# Editing a minibinder against a DUF2384 domain-containing protein

The target was a DUF2384 domain-containing protein from Rhizobiaceae, or possibly one domain of it.

Target sequence: MRTSANMPIRQRLEVASHGQIHSYNGTTVLELTKLGFSVEELHRFVAPRRTLARRIANGEPLTIGENDGALRVARVMKLAERVFGDIGRAQKWLRKPNRGMQGIVPIDLLEAESGAVLVEQALHQIDHGIYV

Starting 88-residue binder: DDLPLNEDDLRKLRLIKFLRQQLQVFKREFRDEIQLIRNKQRNGQTPTEQDYMVARGWRKLVNQTKRQIRRVQRRLRRERRERRRAQQ

Predicted complex (target, then binder):
């Protein structure tokens, strides 16, 4: 029997097989700051500092990998904002050690898709259950 | 190599430990899906395209987790080297 902890991961695997690419460029990547990330933090998720600066200055398209990073953090933050009702609370949750994740700070997981899946799993559990 | 661990070091070590635990979960799921496919083949059944896509998805998660662990390990080593040099 599949546990509830595995259902979001399977759903993500199915979506990835049918996904469409939504593209950011150097102009639109700054919209991530509206979700509470600093421009400096975008280096963790999107592109190295010099590369990102050039993308922003010239409005360049992001590469596929850079775009995947931008889409990943946007996706997770929109889910977190929905769960907590507020960007500030969502960002606070991402940056605090999480007891349900053995003390891991969730934002540290967002540098890879596999880590983002675990953060989304945790957010879905919060959204569907109020218990300890 | 004998530099004391600071809080940033401990944060990365905890992350590595957590990711190794998740890696084992993803590896088990991958193995179980492969066994499902093999059992279908053994029983004269044709595995579906979705069976194969799920297996590839678990393998992708395994590989991504391995890469993240290596990345965190490299960052830890680099930051410790930089800190040692700053003390000289």
């Amino acid at each position: 029997m599949r546990t509830s902890a595995n259902m979001p991961i399977r759903q993500r695997l199915e979506v990835a097989s049918h996904g469409q690419i939504h593209s950011y460029n150097g102009t639109t990547v700054l919209e991530l700051t509206k979700l509470g990330f600093s421009v400096e933090e975008l280096h963790r998720f999107v592109a190295p500092r010099r590369t990102l600066a050039r993308r922003i200055a010239n409005g360049e398209p992001l590469t596929i990998g850079e775009n995947d990073g931008a889409l990943r953090v946007a996706r997770v933050m929109k889910l977190a904002e929905r769960v907590f009702g507020d960007i500030g609370r969502a960002q606070k949750w991402l940056r605090k050690p999480n007891r349900g994740m053995q003390g891991i700070v969730p934002i540290d997981l967002l540098e890879a898709e596999s880590g983002a899946v675990l953060v989304e799993q945790a957010l879905h559990q919060i959204d569907h259950g109020i218990y300890v | 190599d004998d530099l004391p661990l600071n809080e940033d070091d401990l944060r990365k070590l905890r992350l590595i430990k957590f990711l190794r635990q998740q890696l084992q979960v993803f590896k088990r799921e991958f193995r179980d899906e492969i066994q499902l496919i093999r059992n279908k083949q053994r029983n004269g059944q044709t595995p579906t395209e979705q069976d194969y896509m799920v297996a590839r998805g678990w393998r992708k998660l395994v590989n991504q987790t391995k890469r993240q662990i290596r990345r965190v390990q490299r960052r830890l080593r680099r930051e410790r080297r930089e800190r040692r040099r700053a003390q000289q």

The site lay mainly between target Met101 and Leu118. Its loops offered Met101, Gln102, Ile104, Val105 and Ala112, and its helices offered Ile107, Asp108, Leu109, Glu111, Glu113, Ser114, Gly115, Val117 and Leu118, along with Arg44 from earlier in the chain. The starting binder met this surface with two helices, the second of which also reached target Ile9, Arg10, Leu13 and Ser17.

All structures and effects on binding described here were computed, not measured, and reflect a model's assessment of the interface. Each design made one edit to the best design so far, initially the starting binder, and was compared with it.

1. Gly57Ile, in the binder's second helix, was predicted to destabilize the complex. The glycine had only grazed target Leu13, and with isoleucine there the binder could not be placed reliably. So faint an original contact did not explain the loss, and the edit was dropped.

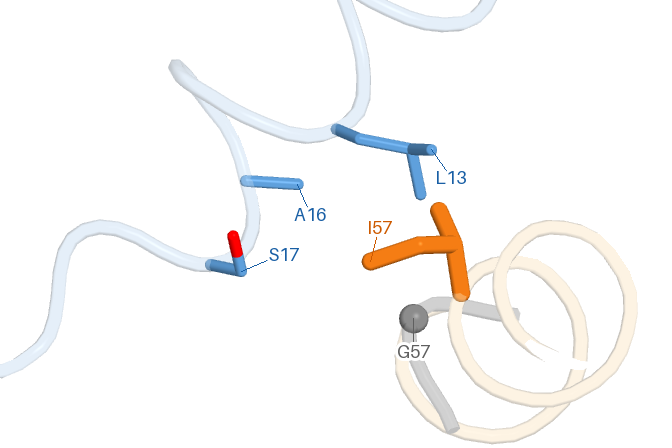
Binder edit Gly57Ile near target Leu13, Ala16 and Ser17, with the old side chain gray, the new one orange and target residues blue, as in all the close-ups. The close-ups each come from a single predicted structure, whose polar contacts are dashed; only those that persist from model to model count as bonds in the text.

2. Leu15Phe, in the first helix, gave a much poorer predicted binder. The leucine had rested against target Ile104 and Leu109, whereas the variant had no dependable binding position. Phenylalanine is also hydrophobic, so the likely difficulty was fitting its larger, rigid ring into the same space. Leucine stayed.

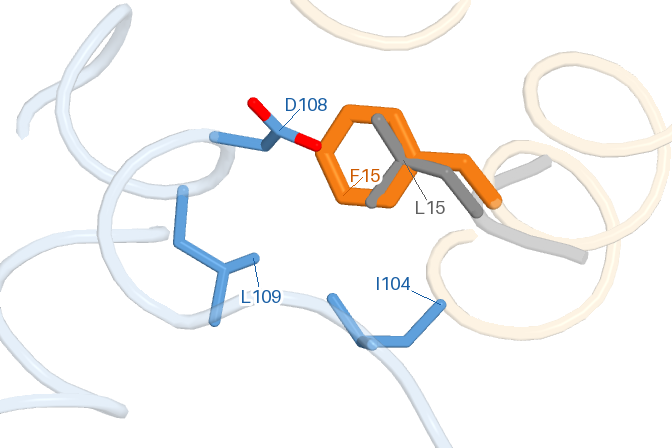
Binder edit Leu15Phe beside target Ile104, Asp108 and Leu109.

3. Leu15Tyr was computed to be strongly unfavorable. Leucine's nonpolar contacts with target Ile104 and Leu109 again gave way to an uncertain arrangement. Tyrosine adds a hydroxyl to the ring just tried, and the shared outcome suggested that both were too bulky here. The edit was discarded.

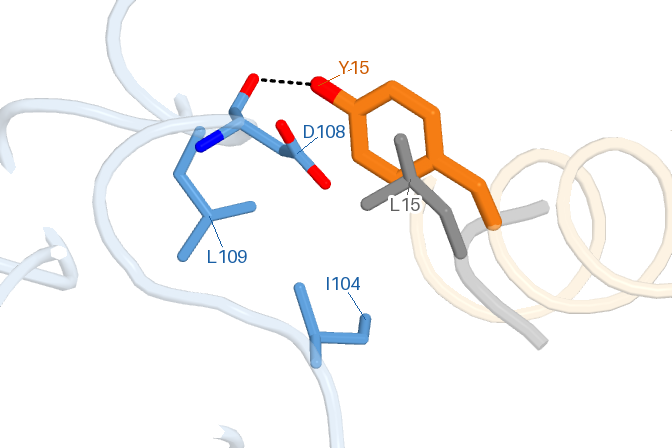
Binder edit Leu15Tyr beside target Ile104, Asp108 and Leu109.

4. Phe18His, in the first helix, was predicted to destabilize the complex severely. The phenylalanine had nestled among target Met101, Gln102, Ile104, Leu109 and Leu118, a largely hydrophobic cluster, and no trustworthy complex emerged without it. Histidine's smaller, polar ring probably covered this surface less well and would be costlier to remove from water. Phenylalanine was retained.

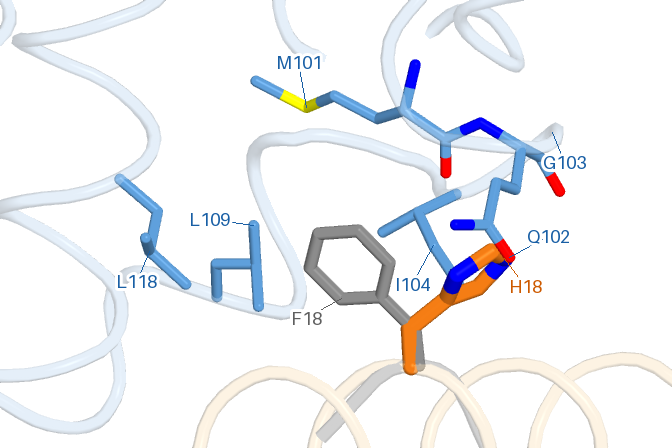
Binder edit Phe18His, laid onto the earlier design's pose, among target Met101, Gln102, Ile104, Leu109 and Leu118.

5. Arg14Leu, also in the first helix, produced a poorer predicted binder. The arginine had brushed target Ile104, which might seem a natural partner for leucine, yet the variant's placement was uncertain. Arginine's charge or flexibility may have mattered, though its light contact offered no clear reason. The edit was not kept.

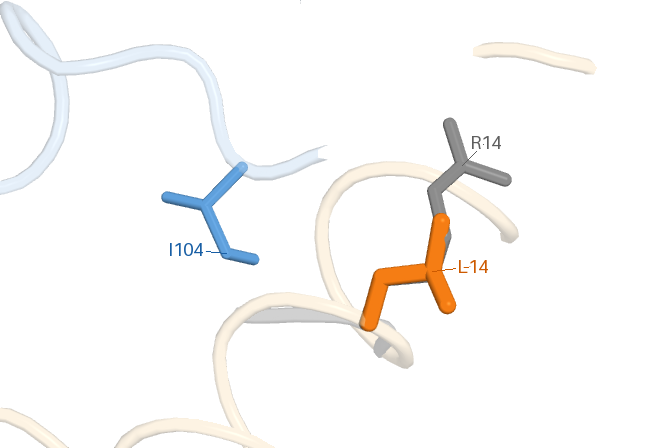
Binder edit Arg14Leu near target Ile104.

6. Gln21Thr left predicted binding about the same. The glutamine, on the first helix, had formed a hydrogen bond with target Gln102, which the shorter threonine only just reached. That bond apparently contributed little, as is common when water can replace a polar partner. The starting binder remained the best design so far.

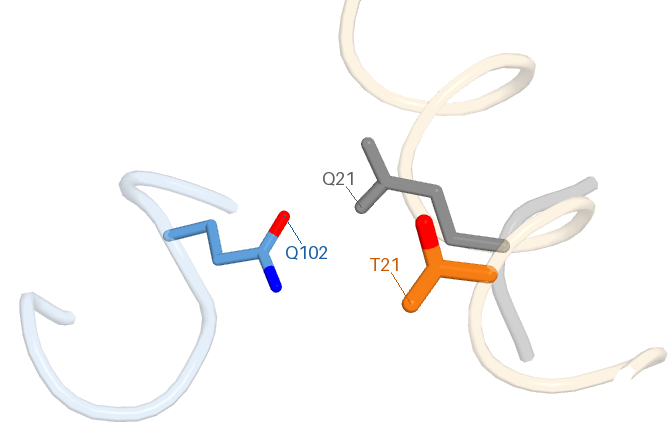
Binder edit Gln21Thr near target Gln102.

7. Gln68Phe, in the second helix, was predicted to stabilize the complex greatly. The glutamine had hydrogen-bonded to the backbone of target Asp108 and leaned on Ala112. Phenylalanine gave up that bond but lay against target Leu109, Glu111 and Ala112, and binder Arg71 gained a hydrogen bond to the Glu111 backbone. A flat ring probably covered this patch better than a flexible amide could. This became the best design so far.

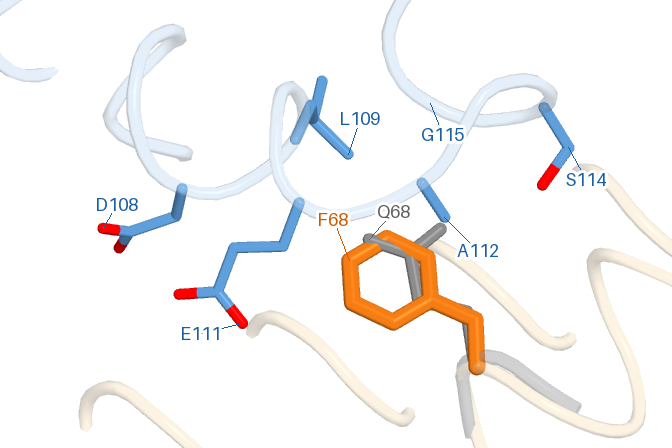
Binder edit Gln68Phe among target Asp108, Leu109, Glu111, Ala112, Ser114 and Gly115.

8. Gly57Phe was computed to be favorable. Glycine's faint touch on target Leu13 disappeared, and the phenylalanine found no lasting partner, so contacts did not account for the gain. Replacing glycine often steadies a helix, but isoleucine had fared worse here in the starting binder, which left the reason open. The edit was carried forward with Phe68.

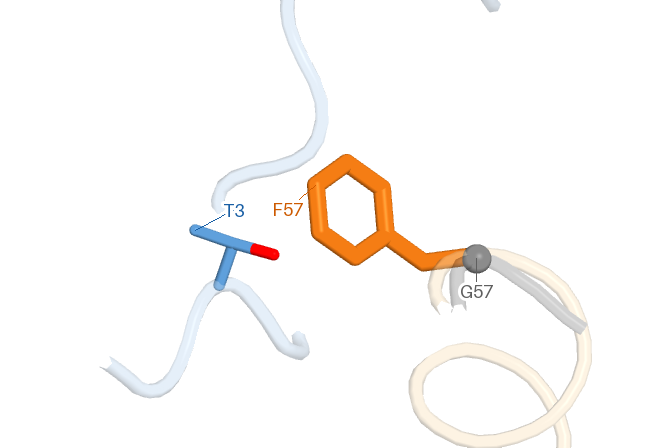
Binder edit Gly57Phe near target Thr3, with the old binder laid onto the new pose.

9. Glu33Gln made no appreciable difference to predicted binding. Neither glutamate nor glutamine at this first-helix position engaged the target consistently. The edit removed a negative charge while preserving shape, and that charge seemed unimportant to the interface. Glutamate stayed.

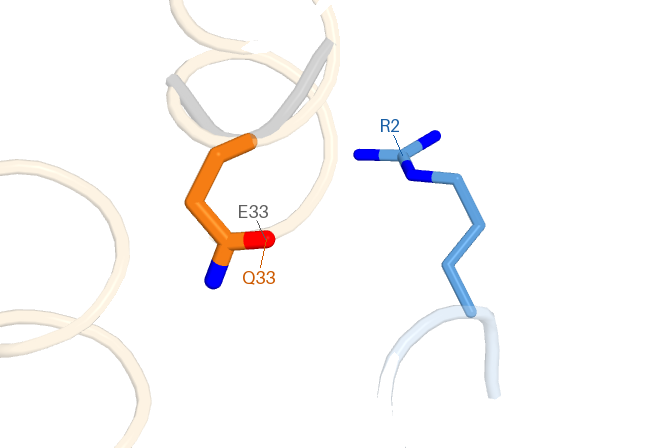
Binder edit Glu33Gln near target Arg2, with the old binder laid onto the new pose.

10. Phe18Ile yielded a far poorer predicted binder. In the best design so far, the ring had pressed against target Met101, Ile104 and Leu109; with isoleucine, the model could not settle on a complex. Together with the histidine result, this suggested that neither a ring nor hydrophobicity sufficed alone, and that the cluster suited a broad, nonpolar face. The edit was rejected.

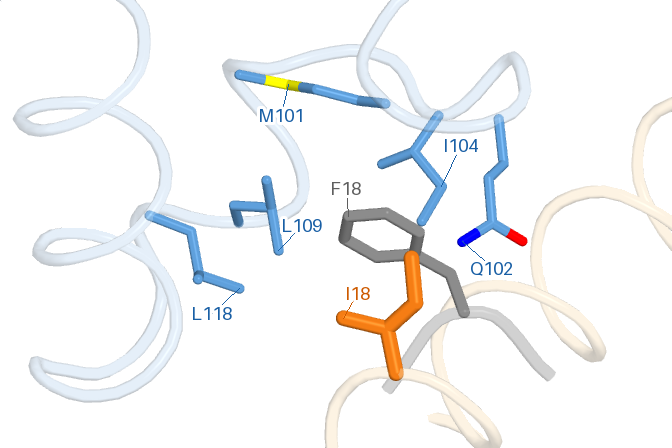
Binder edit Phe18Ile among target Met101, Gln102, Ile104, Leu109 and Leu118.

11. Arg14Trp was computed to be unfavorable. Tryptophan skimmed target Ile104 just as arginine had, so its large ring added no substantial packing. Both hydrophobic replacements had now done worse, hinting that a charged, flexible residue suited this edge of the interface, although the contacts did not show why. Arginine was kept.

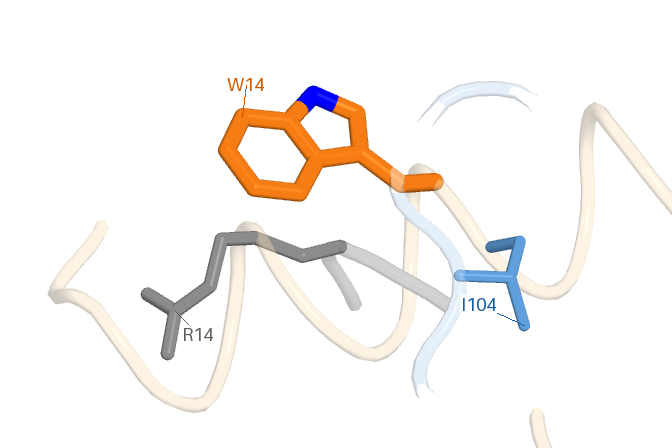
Binder edit Arg14Trp near target Ile104.

12. Leu15Tyr, now made in the binder carrying Phe57 and Phe68, was predicted to destabilize the complex sharply. Leucine had been in contact with target Ile104, and the tyrosine variant again lacked a reliable placement. The edits on the second helix had apparently not made a bulky ring any easier to accommodate here. Leucine remained.

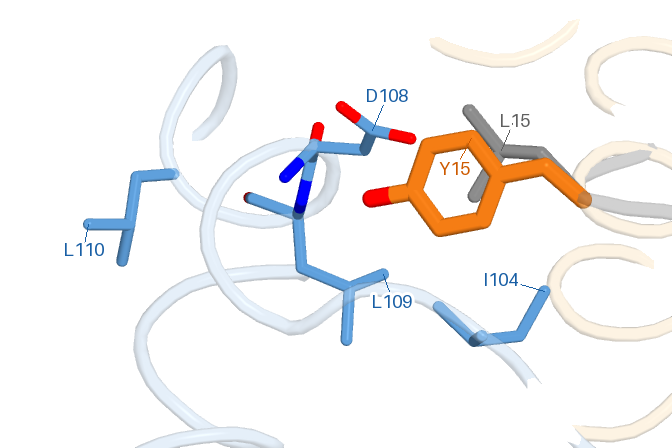
Binder edit Leu15Tyr, laid onto the earlier design's pose, beside target Ile104, Asp108, Leu109 and Leu110.

13. Leu10Tyr was computed to be essentially neutral. Neither side chain at this first-helix position held any persistent contact with the target. The same substitution that was so costly at binder position 15 was tolerated here, probably because it lay clear of the interface. It was not adopted.

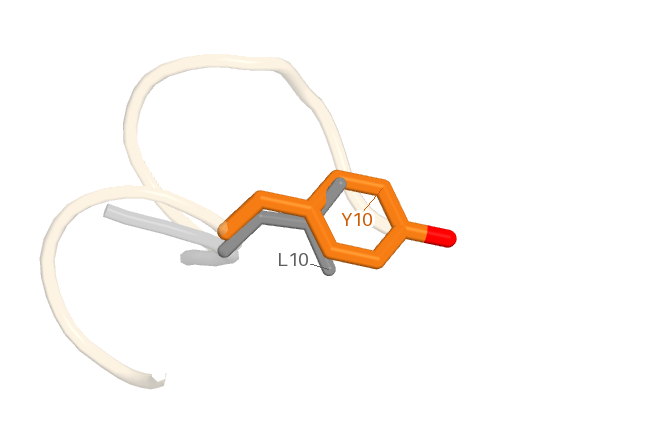
Binder edit Leu10Tyr, with no target residue close enough to be drawn.

14. With Leu15Arg, the design was a much poorer predicted binder. Leucine's contact with target Ile104 was replaced by no well-defined complex. Target Asp108 lay nearby as a possible charge partner, but a long, charged side chain presumably fitted this nonpolar spot badly. Every replacement tried here was larger than leucine, pointing to limited room. The edit was set aside.

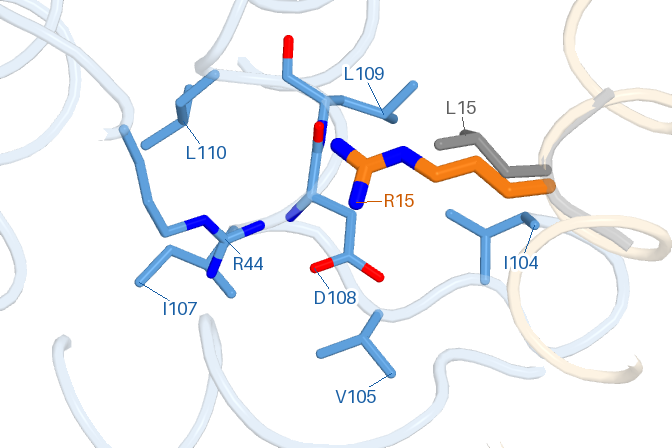
Binder edit Leu15Arg, laid onto the earlier design's pose, near target Arg44, Ile104, Val105, Asp108 and Leu109.

15. Arg75Asn, in the second helix, had little effect on predicted binding. The arginine had formed a salt bridge with target Glu111, while the short, neutral asparagine made no regular contact. The bridge thus seemed dispensable, perhaps because water weakens ion pairs at the rim of an interface. With no gain from the edit, arginine stayed.

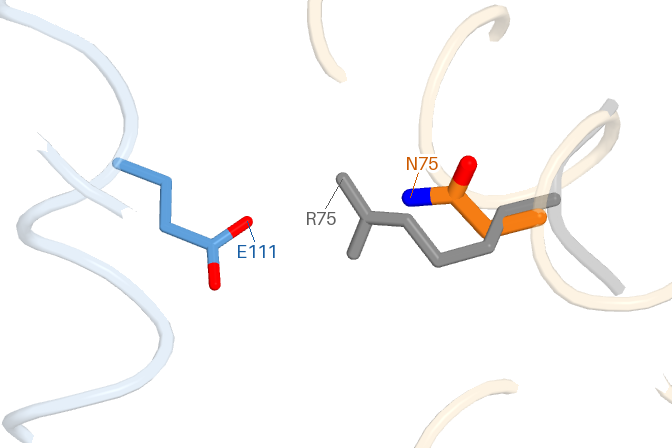
Binder edit Arg75Asn near target Glu111.

16. Phe68His gave about as good a predicted binder as the best design so far. Histidine preserved the ring's contacts with target Leu109, Glu111 and Ala112 and added a hydrogen bond to Glu111, while binder Leu15 picked up a contact with target Asp108. Unlike position 18, this spot accepted a polar ring, possibly because the new bond offset the lower hydrophobicity. Phe68 was retained.

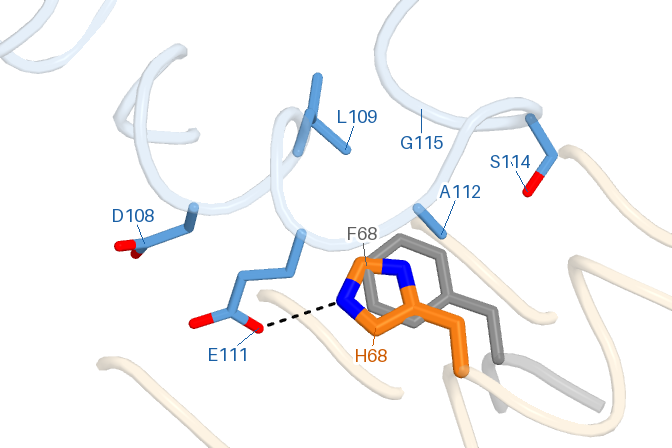
Binder edit Phe68His among target Asp108, Leu109, Glu111, Ala112, Ser114 and Gly115.

17. Phe57Val was predicted neither to stabilize nor to destabilize the complex appreciably. Valine, like phenylalanine, had no consistent target partner, though binder Leu15 regained contact with target Leu109. An aromatic ring therefore seemed unnecessary at position 57. Since valine is branched much like isoleucine, the earlier loss with isoleucine remained unexplained. Phe57 stayed.

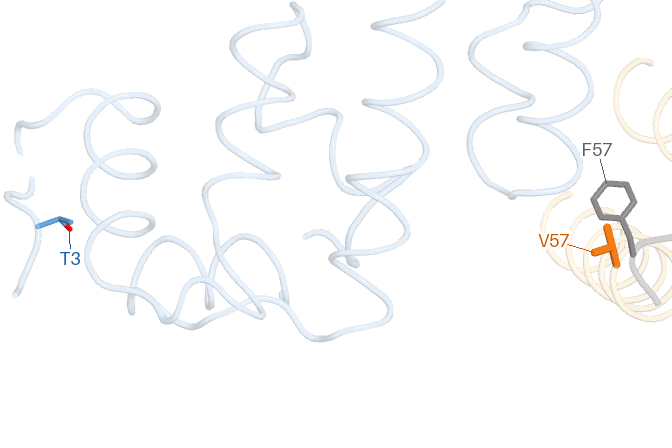
Binder edit Phe57Val near target Thr3.

18. Gln64Asp, in the second helix, was computed to be strongly favorable. The glutamine had touched target Glu113 and hydrogen-bonded to the Ser114 backbone. Aspartate sat against both residues and formed hydrogen bonds with both of their backbones and with the Ser114 side chain. Backbone NH groups are often unpaired where a helix begins, and the short carboxylate probably capped them, outweighing any repulsion from Glu113. The edit was kept.

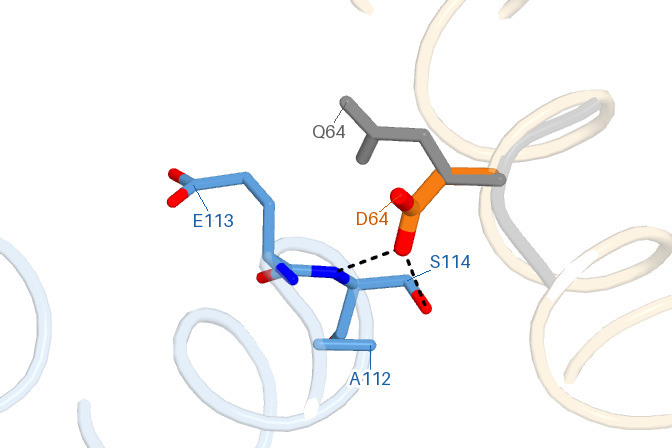
Binder edit Gln64Asp beside target Ala112, Glu113 and Ser114.

Design 18 was the best overall, combining Gln68Phe, Gly57Phe and Gln64Asp. It was a far better predicted binder than the start, with a confidently modelled interface. The starting contacts with target Ile9, Arg10, Leu13 and Ser17 were absent, and binder Phe26 had joined Phe18 and Gln22 against target Leu118.

Final binder sequence: DDLPLNEDDLRKLRLIKFLRQQLQVFKREFRDEIQLIRNKQRNGQTPTEQDYMVARFWRKLVNDTKRFIRRVQRRLRRERRERRRAQQ

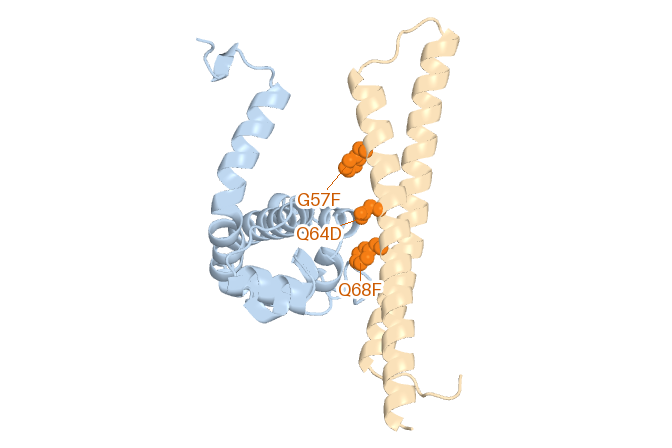
The whole final complex, with the target pale blue, the binder pale orange and the side chains that differ from the start as orange spheres.

For this target, the predictions favored a hydrophobic anchor on the binder's first helix: a broad, nonpolar ring at position 18 against target Met101, Ile104, Leu109 and Leu118, and a compact leucine at position 15 against Ile104. On the second helix, they favored a flat ring at position 68, either phenylalanine or histidine, over target Leu109, Glu111 and Ala112, and a short hydrogen-bond acceptor, aspartate, at position 64 facing Glu113 and Ser114.

The predictions argued against larger aromatic or charged residues at binder position 15, smaller or more polar ones at 18, and hydrophobic replacements for Arg14. Position 57 did well with phenylalanine or valine, for reasons the contacts did not reveal. Binder positions 10 and 33 tolerated the edits tried, and the Gln21 hydrogen bond and Arg75 salt bridge could each be lost at little computed cost. What the target appeared to want most was a close fit around Ile104 and Leu109, together with well-placed hydrogen bonds at Glu113 and Ser114.